User: The target is a bacterial ASCH domain-containing protein.

Target sequence: MVFAKRLRDGVQRGEITCSVRIWERPHVKVGGRYRMEEGSIEVDSIEPIGFPDITPELARESGFLGVLDLLKVAKHGRGDKIYLIRFHYVPTFKHAASKASALLRQARRIPRR

Starting binder: NPEEERNERIVVGVLRFLLPRVTKRPRPSFKKFYLQVLREPKAEARGKPGFRRSVKSLERQILRKLQ

This is the structural model for those sequences.
């Protein structure tokens, strides 16, 4: 799941938590994690929507100035089905960080034995 | 200006994508969406005659289908 460079800061800060995509079928799945910058995007939901659901409010929530600006990006894919993808940013790879933290704790505990 | 030309092509492409997807006798919310979308390209096309012609042509076709 790729974002324009100018949107990535807002995604990382949690200010942008949704994206509208026009596809033939979903290219992501709920619970999927997709690398972005130093962390990941985790998909919370995928909802098929109609054109009336693409409001100026949704465009601003997605990081665009208006509906046309959103459509310039969203339409660039193949297909004619509109998906509203909601997500949150995970600022570190928690799995990798959790493994590293566990390995470090285990290394420290060995001398205590 | 290559960036302006690319943007103009994308805008026309969006309108061409939207045109065949106008349903007959649309609900007020659907009509509202189309009218909102048409407002922005008109502003972008000021002072650009070729782009303005393309936008006006597509706008006219969309508005005809909305009525």
């Amino acid at each position: 799941m790729v974002f324009a460079k100018r949107l990535r800061d807002g995604v990382q800060r949690g200010e942008i938590t949704c994206s509208v995509r026009i596809w033939e079928r979903p290219h992501v799945k709920v619970g999927g994690r997709y690398r972005m910058e130093e962390g990941s995007i985790e998909v919370d939901s995928i909802e098929p929507i109609g054109f009336p659901d693409i409001t100026p409010e949704l465009a601003r929530e997605s990081g665009f100035l208006g509906v046309l600006d959103l459509l310039k990006v969203a339409k660039h894919g193949r297909g004619d089905k509109i998906y509203l993808i909601r997500f949150h940013y995970v600022p570190t790879f928690k799995h990798a960080a959790s493994k590293a933290s566990a390995l470090l704790r285990q290394a420290r505990r060995i001398p205590r034995r | 200006n290559p960036e302006e030309e690319r943007n103009e092509r994308i805008v026309v492409g969006v309108l061409r994508f939207l045109l065949p997807r106008v349903t007959k006798r649309p609900r007020p919310s659907f009509k509202k969406f189309y009218l909102q979308v048409l407002r922005e390209p008109k502003a972008e096309a000021r002072g650009k005659p070729g782009f303005r012609r393309s936008v006006k042509s597509l706008e006219r076709q969309i508005l005809r289908k909305l009525q």

All structures and outcomes here are computed predictions, untested by experiment.

What does F30D do? In the binder's second helix, F30 rests against the target's F51 and P52.

Expert: Predicted binding is greatly improved, and this becomes the working design. D30 only grazes target P52, which the binder's F33 now reaches. Removing a bulky ring may let the helices settle differently, though the contacts don't fully explain the gain.

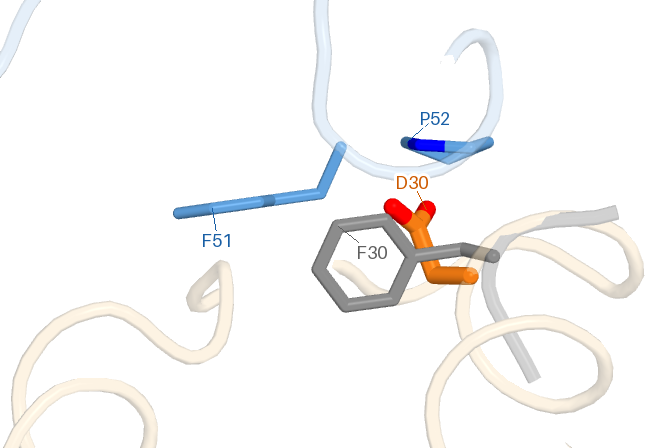
F30D beside target F51 and P52, with the old side chain gray, the new one orange and target residues blue. Each close-up shows one of several predicted models, with close polar atoms joined by dashes; the text follows the consensus of the predictions, so the two can differ.

User: What about R21A+Q36F+P41M? R21, in helix 1, touches target F51 and forms a salt bridge with D80. In helix 2, Q36 meets target P56 and P41 meets target L68.

Expert: The modelled interface deteriorates sharply. The binder shifts, with A21 hardly reaching target F51, F36 against V67 and M41 against L68. Losing arginine's reach and charge may contribute, but no edit is isolated.

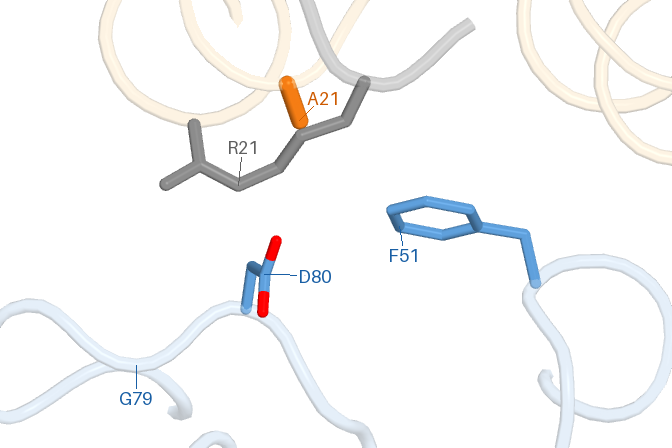
R21A with target F51, G79 and D80.

User: And R52Q? R52, in the binder's third helix, has no lasting target contact.

Expert: Predicted binding is essentially unchanged, so the edit is not kept. Q52 doesn't engage the target either, which probably explains the indifference.

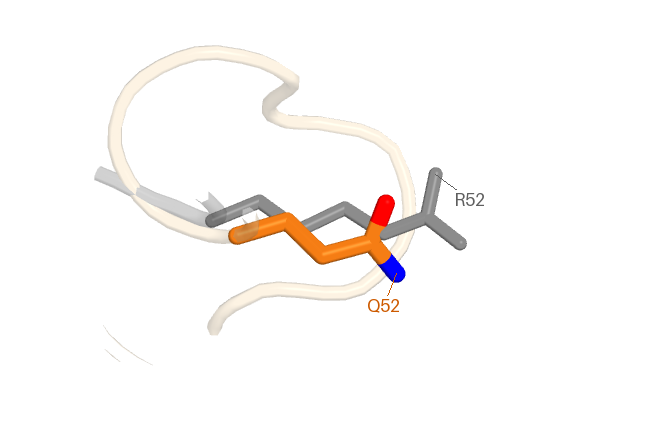
R52Q, with no target residue close enough to draw.

User: How does F17V+R21M+Y34F fare? In helix 1, F17 lies against target I22, F51 and K75, and R21 against F51 and D80. Y34, in helix 2, brushes target F51.

Expert: The set is predicted to be tolerated, without gain, and the working design stays. V17 keeps only target K75, while M21 spreads over I22, F51, D80 and I82, and F34 leans on F51. New hydrophobic packing may offset the lost ring and salt bridge.

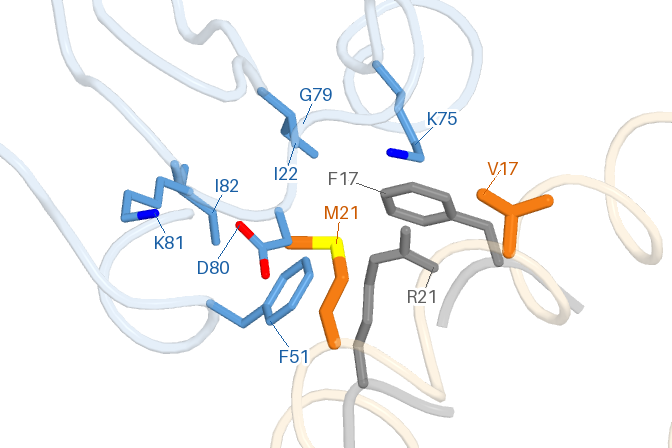
R21M and F17V with target residues including I22, F51, K75, D80 and I82.

User: What happens with K56E? Binder K56 sits in helix 3 without a steady target partner.

Expert: Predicted affinity is about the same, and K56 stays. E56 finds no partner either, so the target probably feels little of the charge reversal.

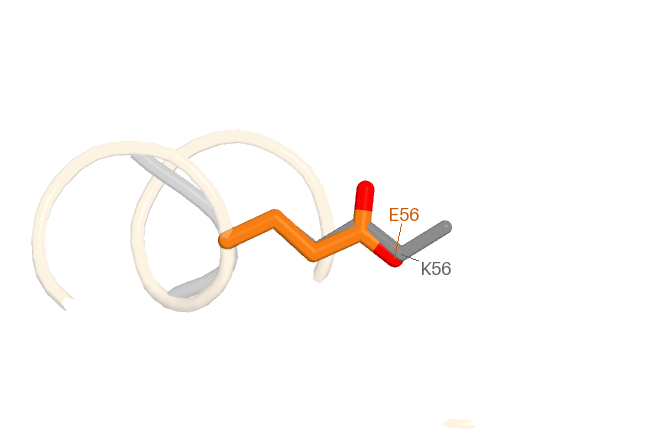
K56E, with no target residue within drawing range.

User: Take F33V. In helix 2, F33 contacts target F51, P52 and V67.

Expert: This edit is predicted to destabilize the complex severely. V33 touches target P52 and T55 but loses F51 and V67. Valine is hydrophobic, yet seems too short to span the patch that the ring covers.

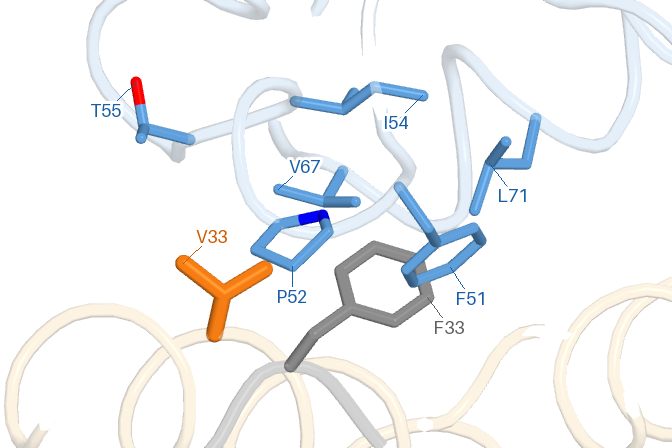
F33V among target F51, P52, I54, T55, V67 and L71.

User: What of G13Q+L18F+S29R? In helix 1, G13 skims target K75, and L18 meets F51 and L71. S29, in helix 2, rests on target P52.

Expert: Predicted affinity is much lower. Q13 holds no steady contact, F18 keeps leucine's partners, and R29 stays on target P52 while adding a salt bridge to D53. Binder V14 loses target L68, so the added bulk may disturb the seating of helix 1.

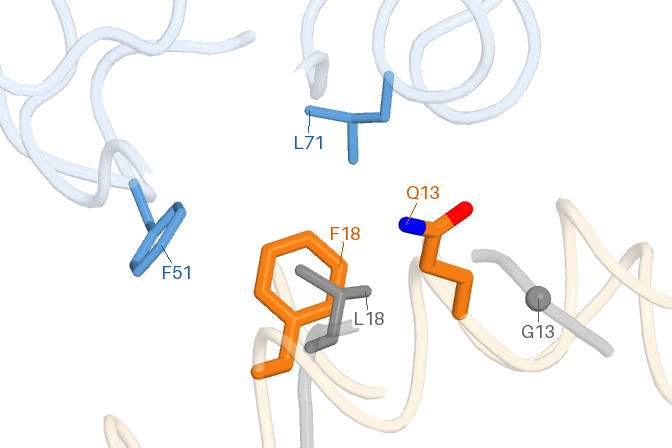
L18F and G13Q with target F51 and L71.

User: And F17Y+L18F+F33H? These binder residues all touch target F51. F17 also meets target I22 and K75, L18 meets L71, and F33 meets P52 and V67.

Expert: Together they are predicted to be highly damaging. The binder has no reliable placement, so new contacts can't be read. Extra polarity and bulk around target F51 may spoil the hydrophobic fit.

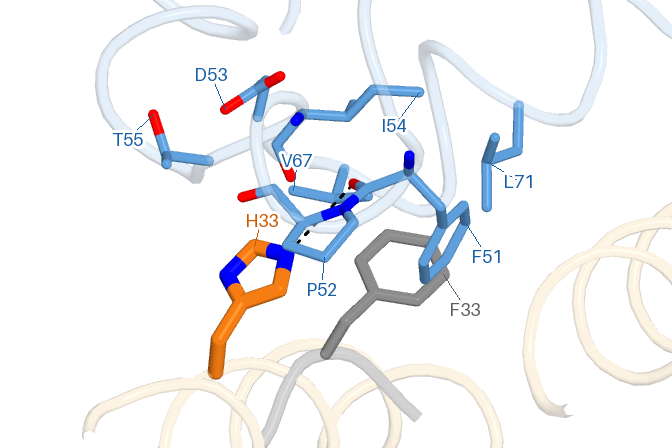
F33H with target residues including F51, P52, V67 and L71.

User: How about E40D? In helix 2, E40 lies on target L68, near the similarly charged D69.

Expert: Predicted binding is reduced. D40 has the same neighbors, but binder V37 loses target L71 and binder P41 loses L68. The shorter side chain may seat this helix less well, despite a new salt bridge from binder K42 to target D69.

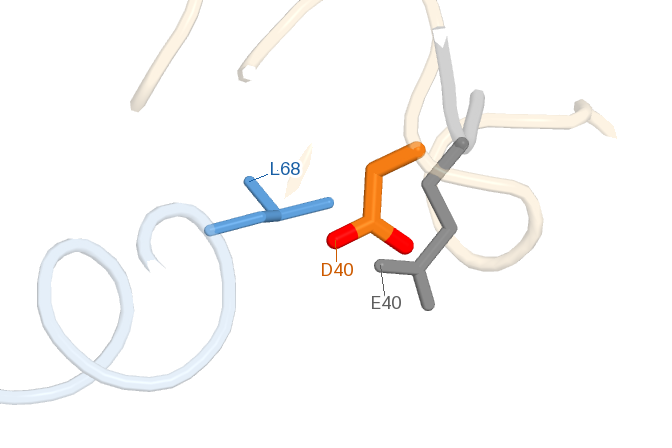
E40D beside target L68.

User: What does T23P do? T23 is in a binder loop, with no persistent target contact.

Expert: It is predicted to be tolerated but brings no advantage, so the working design still carries only F30D. P23 also stays off the target, and the loop apparently accepts a stiffer backbone.

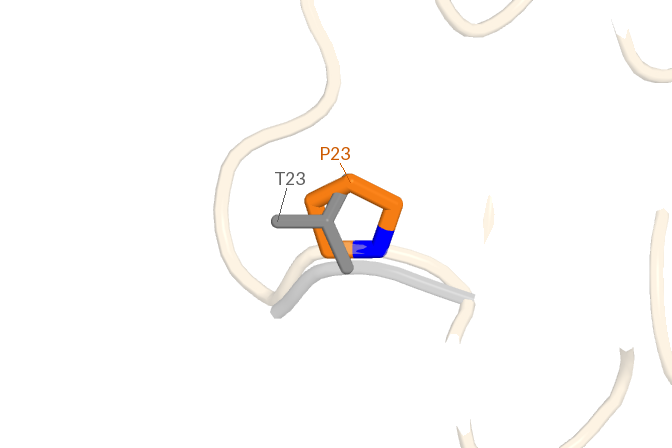
T23P, with no target residue near enough to show.

User: Consider I10T+S29A+L35K. I10, in helix 1, touches target K72. In helix 2, S29 touches target P52, and L35 has no regular partner.

Expert: Predicted binding is roughly unchanged, and the edits are set aside. T10 and A29 keep those contacts, while K35 makes none that lasts. These positions seem undemanding toward such replacements.

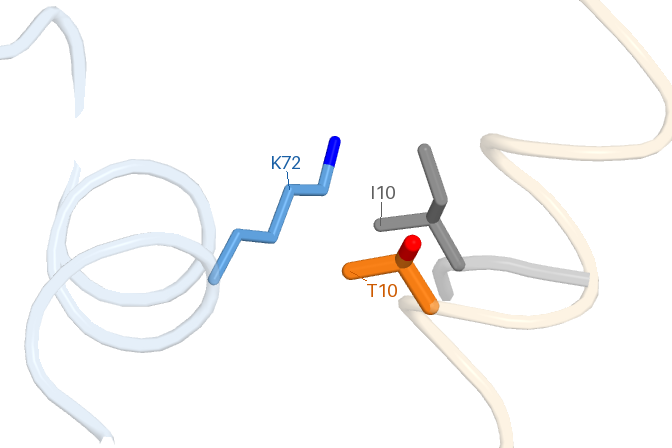
I10T beside target K72.

User: And G13S? In helix 1, G13 only just reaches target K75.

Expert: The modelled interface is about as good as before, so G13 remains. S13 forms a hydrogen bond to target K75, which may do little more than replace bonds to water.

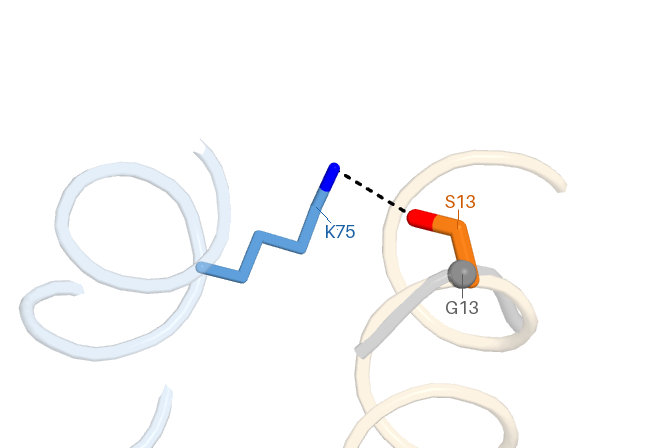
G13S beside target K75.

User: What about T23P+P41A+R52Q? Of these binder residues, only P41 in helix 2 steadily touches the target, at L68.

Expert: The combination is predicted to be advantageous and becomes the working design. A41 scarcely meets target L68, and P23 and Q52 remain unengaged. Binder V11 gains target L68, and F17 and R21 pack against target D80, though V14 loses target K72 and K75. Since the other edits are neutral singly, replacing a proline in a helix is a plausible cause, but P41A is not examined alone.

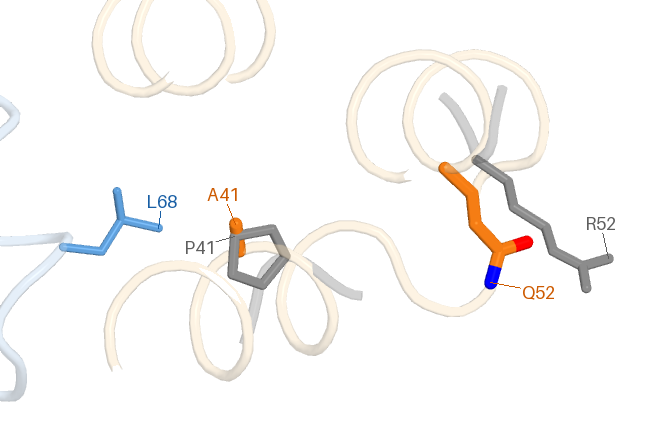
P41A and R52Q, with target L68.

User: How does I10Y compare with that design? Binder I10 lies along target K72.

Expert: Predicted affinity hardly moves, and I10 is retained. Y10 also rests on target K72, as threonine does, suggesting that this contact accepts varied shapes.

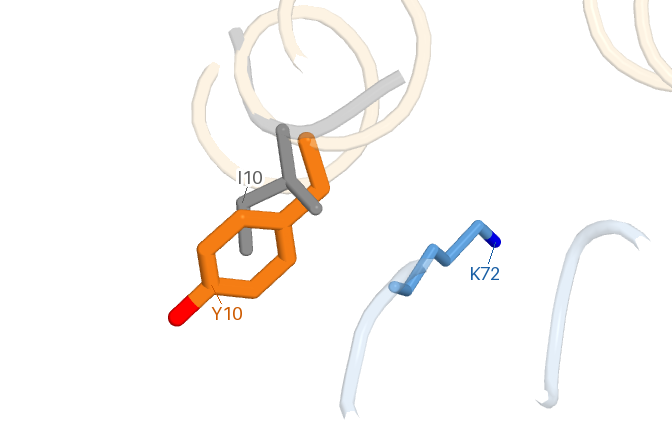
I10Y beside target K72.

User: What happens with R21G+E40F+E44D? Binder R21 meets target F51 and pairs with D80. Binder E40 lies over target G66, V67 and L68, hydrogen bonding to the V67 and L68 backbone. E44, in helix 2, touches target L68 and forms a salt bridge with K72, near D69.

Expert: These edits are predicted to destabilize the complex greatly, leaving no dependable binding arrangement. Losing arginine's reach and glutamate's hydrogen bonds could explain it, although the effects can't be separated.

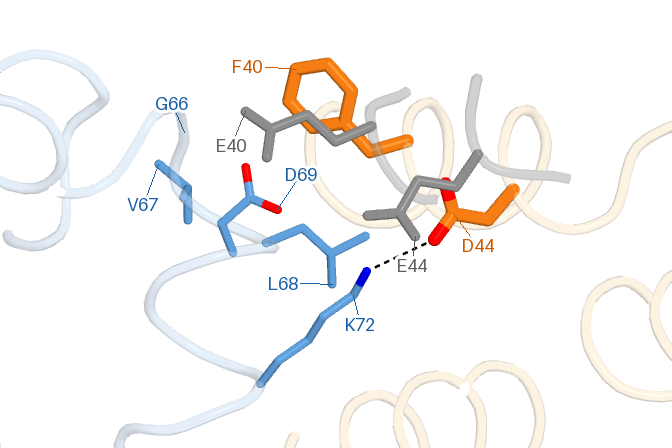
E40F and E44D with target G66, V67, L68, D69 and K72.

User: And I10E+F33N+E40M? Binder I10 touches target K72, F33 covers target F51, P52, V67 and L71, and E40 bonds to the target backbone at V67 and L68.

Expert: Predicted binding is sharply reduced. E10 keeps target K72 and adds a hydrogen bond to H76. N33 bonds to the target backbone at F51 and I54 but packs only against F51, and M40 retains just target L68. The new polar bonds probably can't repay the lost hydrophobic cover and E40's backbone bonds.

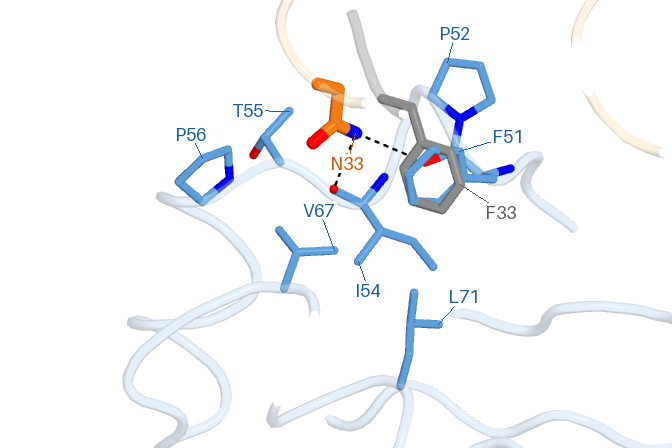
F33N with target residues including F51, P52, I54, V67 and L71.

User: Which design comes out best, and what does this target want?

Expert: The best carries T23P+F30D+P41A+R52Q, with predicted binding greatly improved over the start.

Its sequence: NPEEERNERIVVGVLRFLLPRVPKRPRPSDKKFYLQVLREAKAEARGKPGFQRSVKSLERQILRKLQ

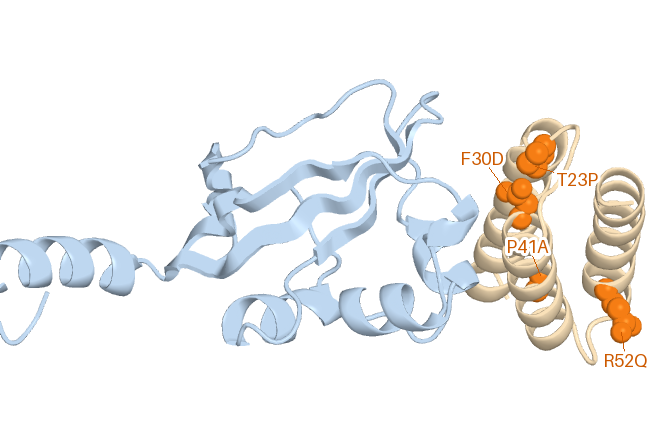
The whole final complex, with the target pale blue, the binder pale orange and side chains that differ from the start as orange spheres.

The predictions favor hydrophobic cover over target F51, P52, V67, L68 and L71, supplied by binder V11, V14, F17, L18, F33 and V37. The clearest case is a large nonpolar ring at binder position 33, whereas nearby position 30 does much better with aspartate than phenylalanine.

Around that core, they favor a long side chain at binder position 21 reaching target F51 and D80: arginine or, alongside other edits, methionine. Glutamate suits position 40, where it bonds to the target backbone. The best design also pairs E44 with target K72 and has alanine at 41, though neither is assessed alone. Binder positions 10, 23, 52 and 56 appear permissive.

They argue against shortening F33 or E40 and, less directly, against a polar residue at 33, a tiny one at 21 or extra bulk at 18. An added hydrogen bond or salt bridge is no assurance of better predicted binding.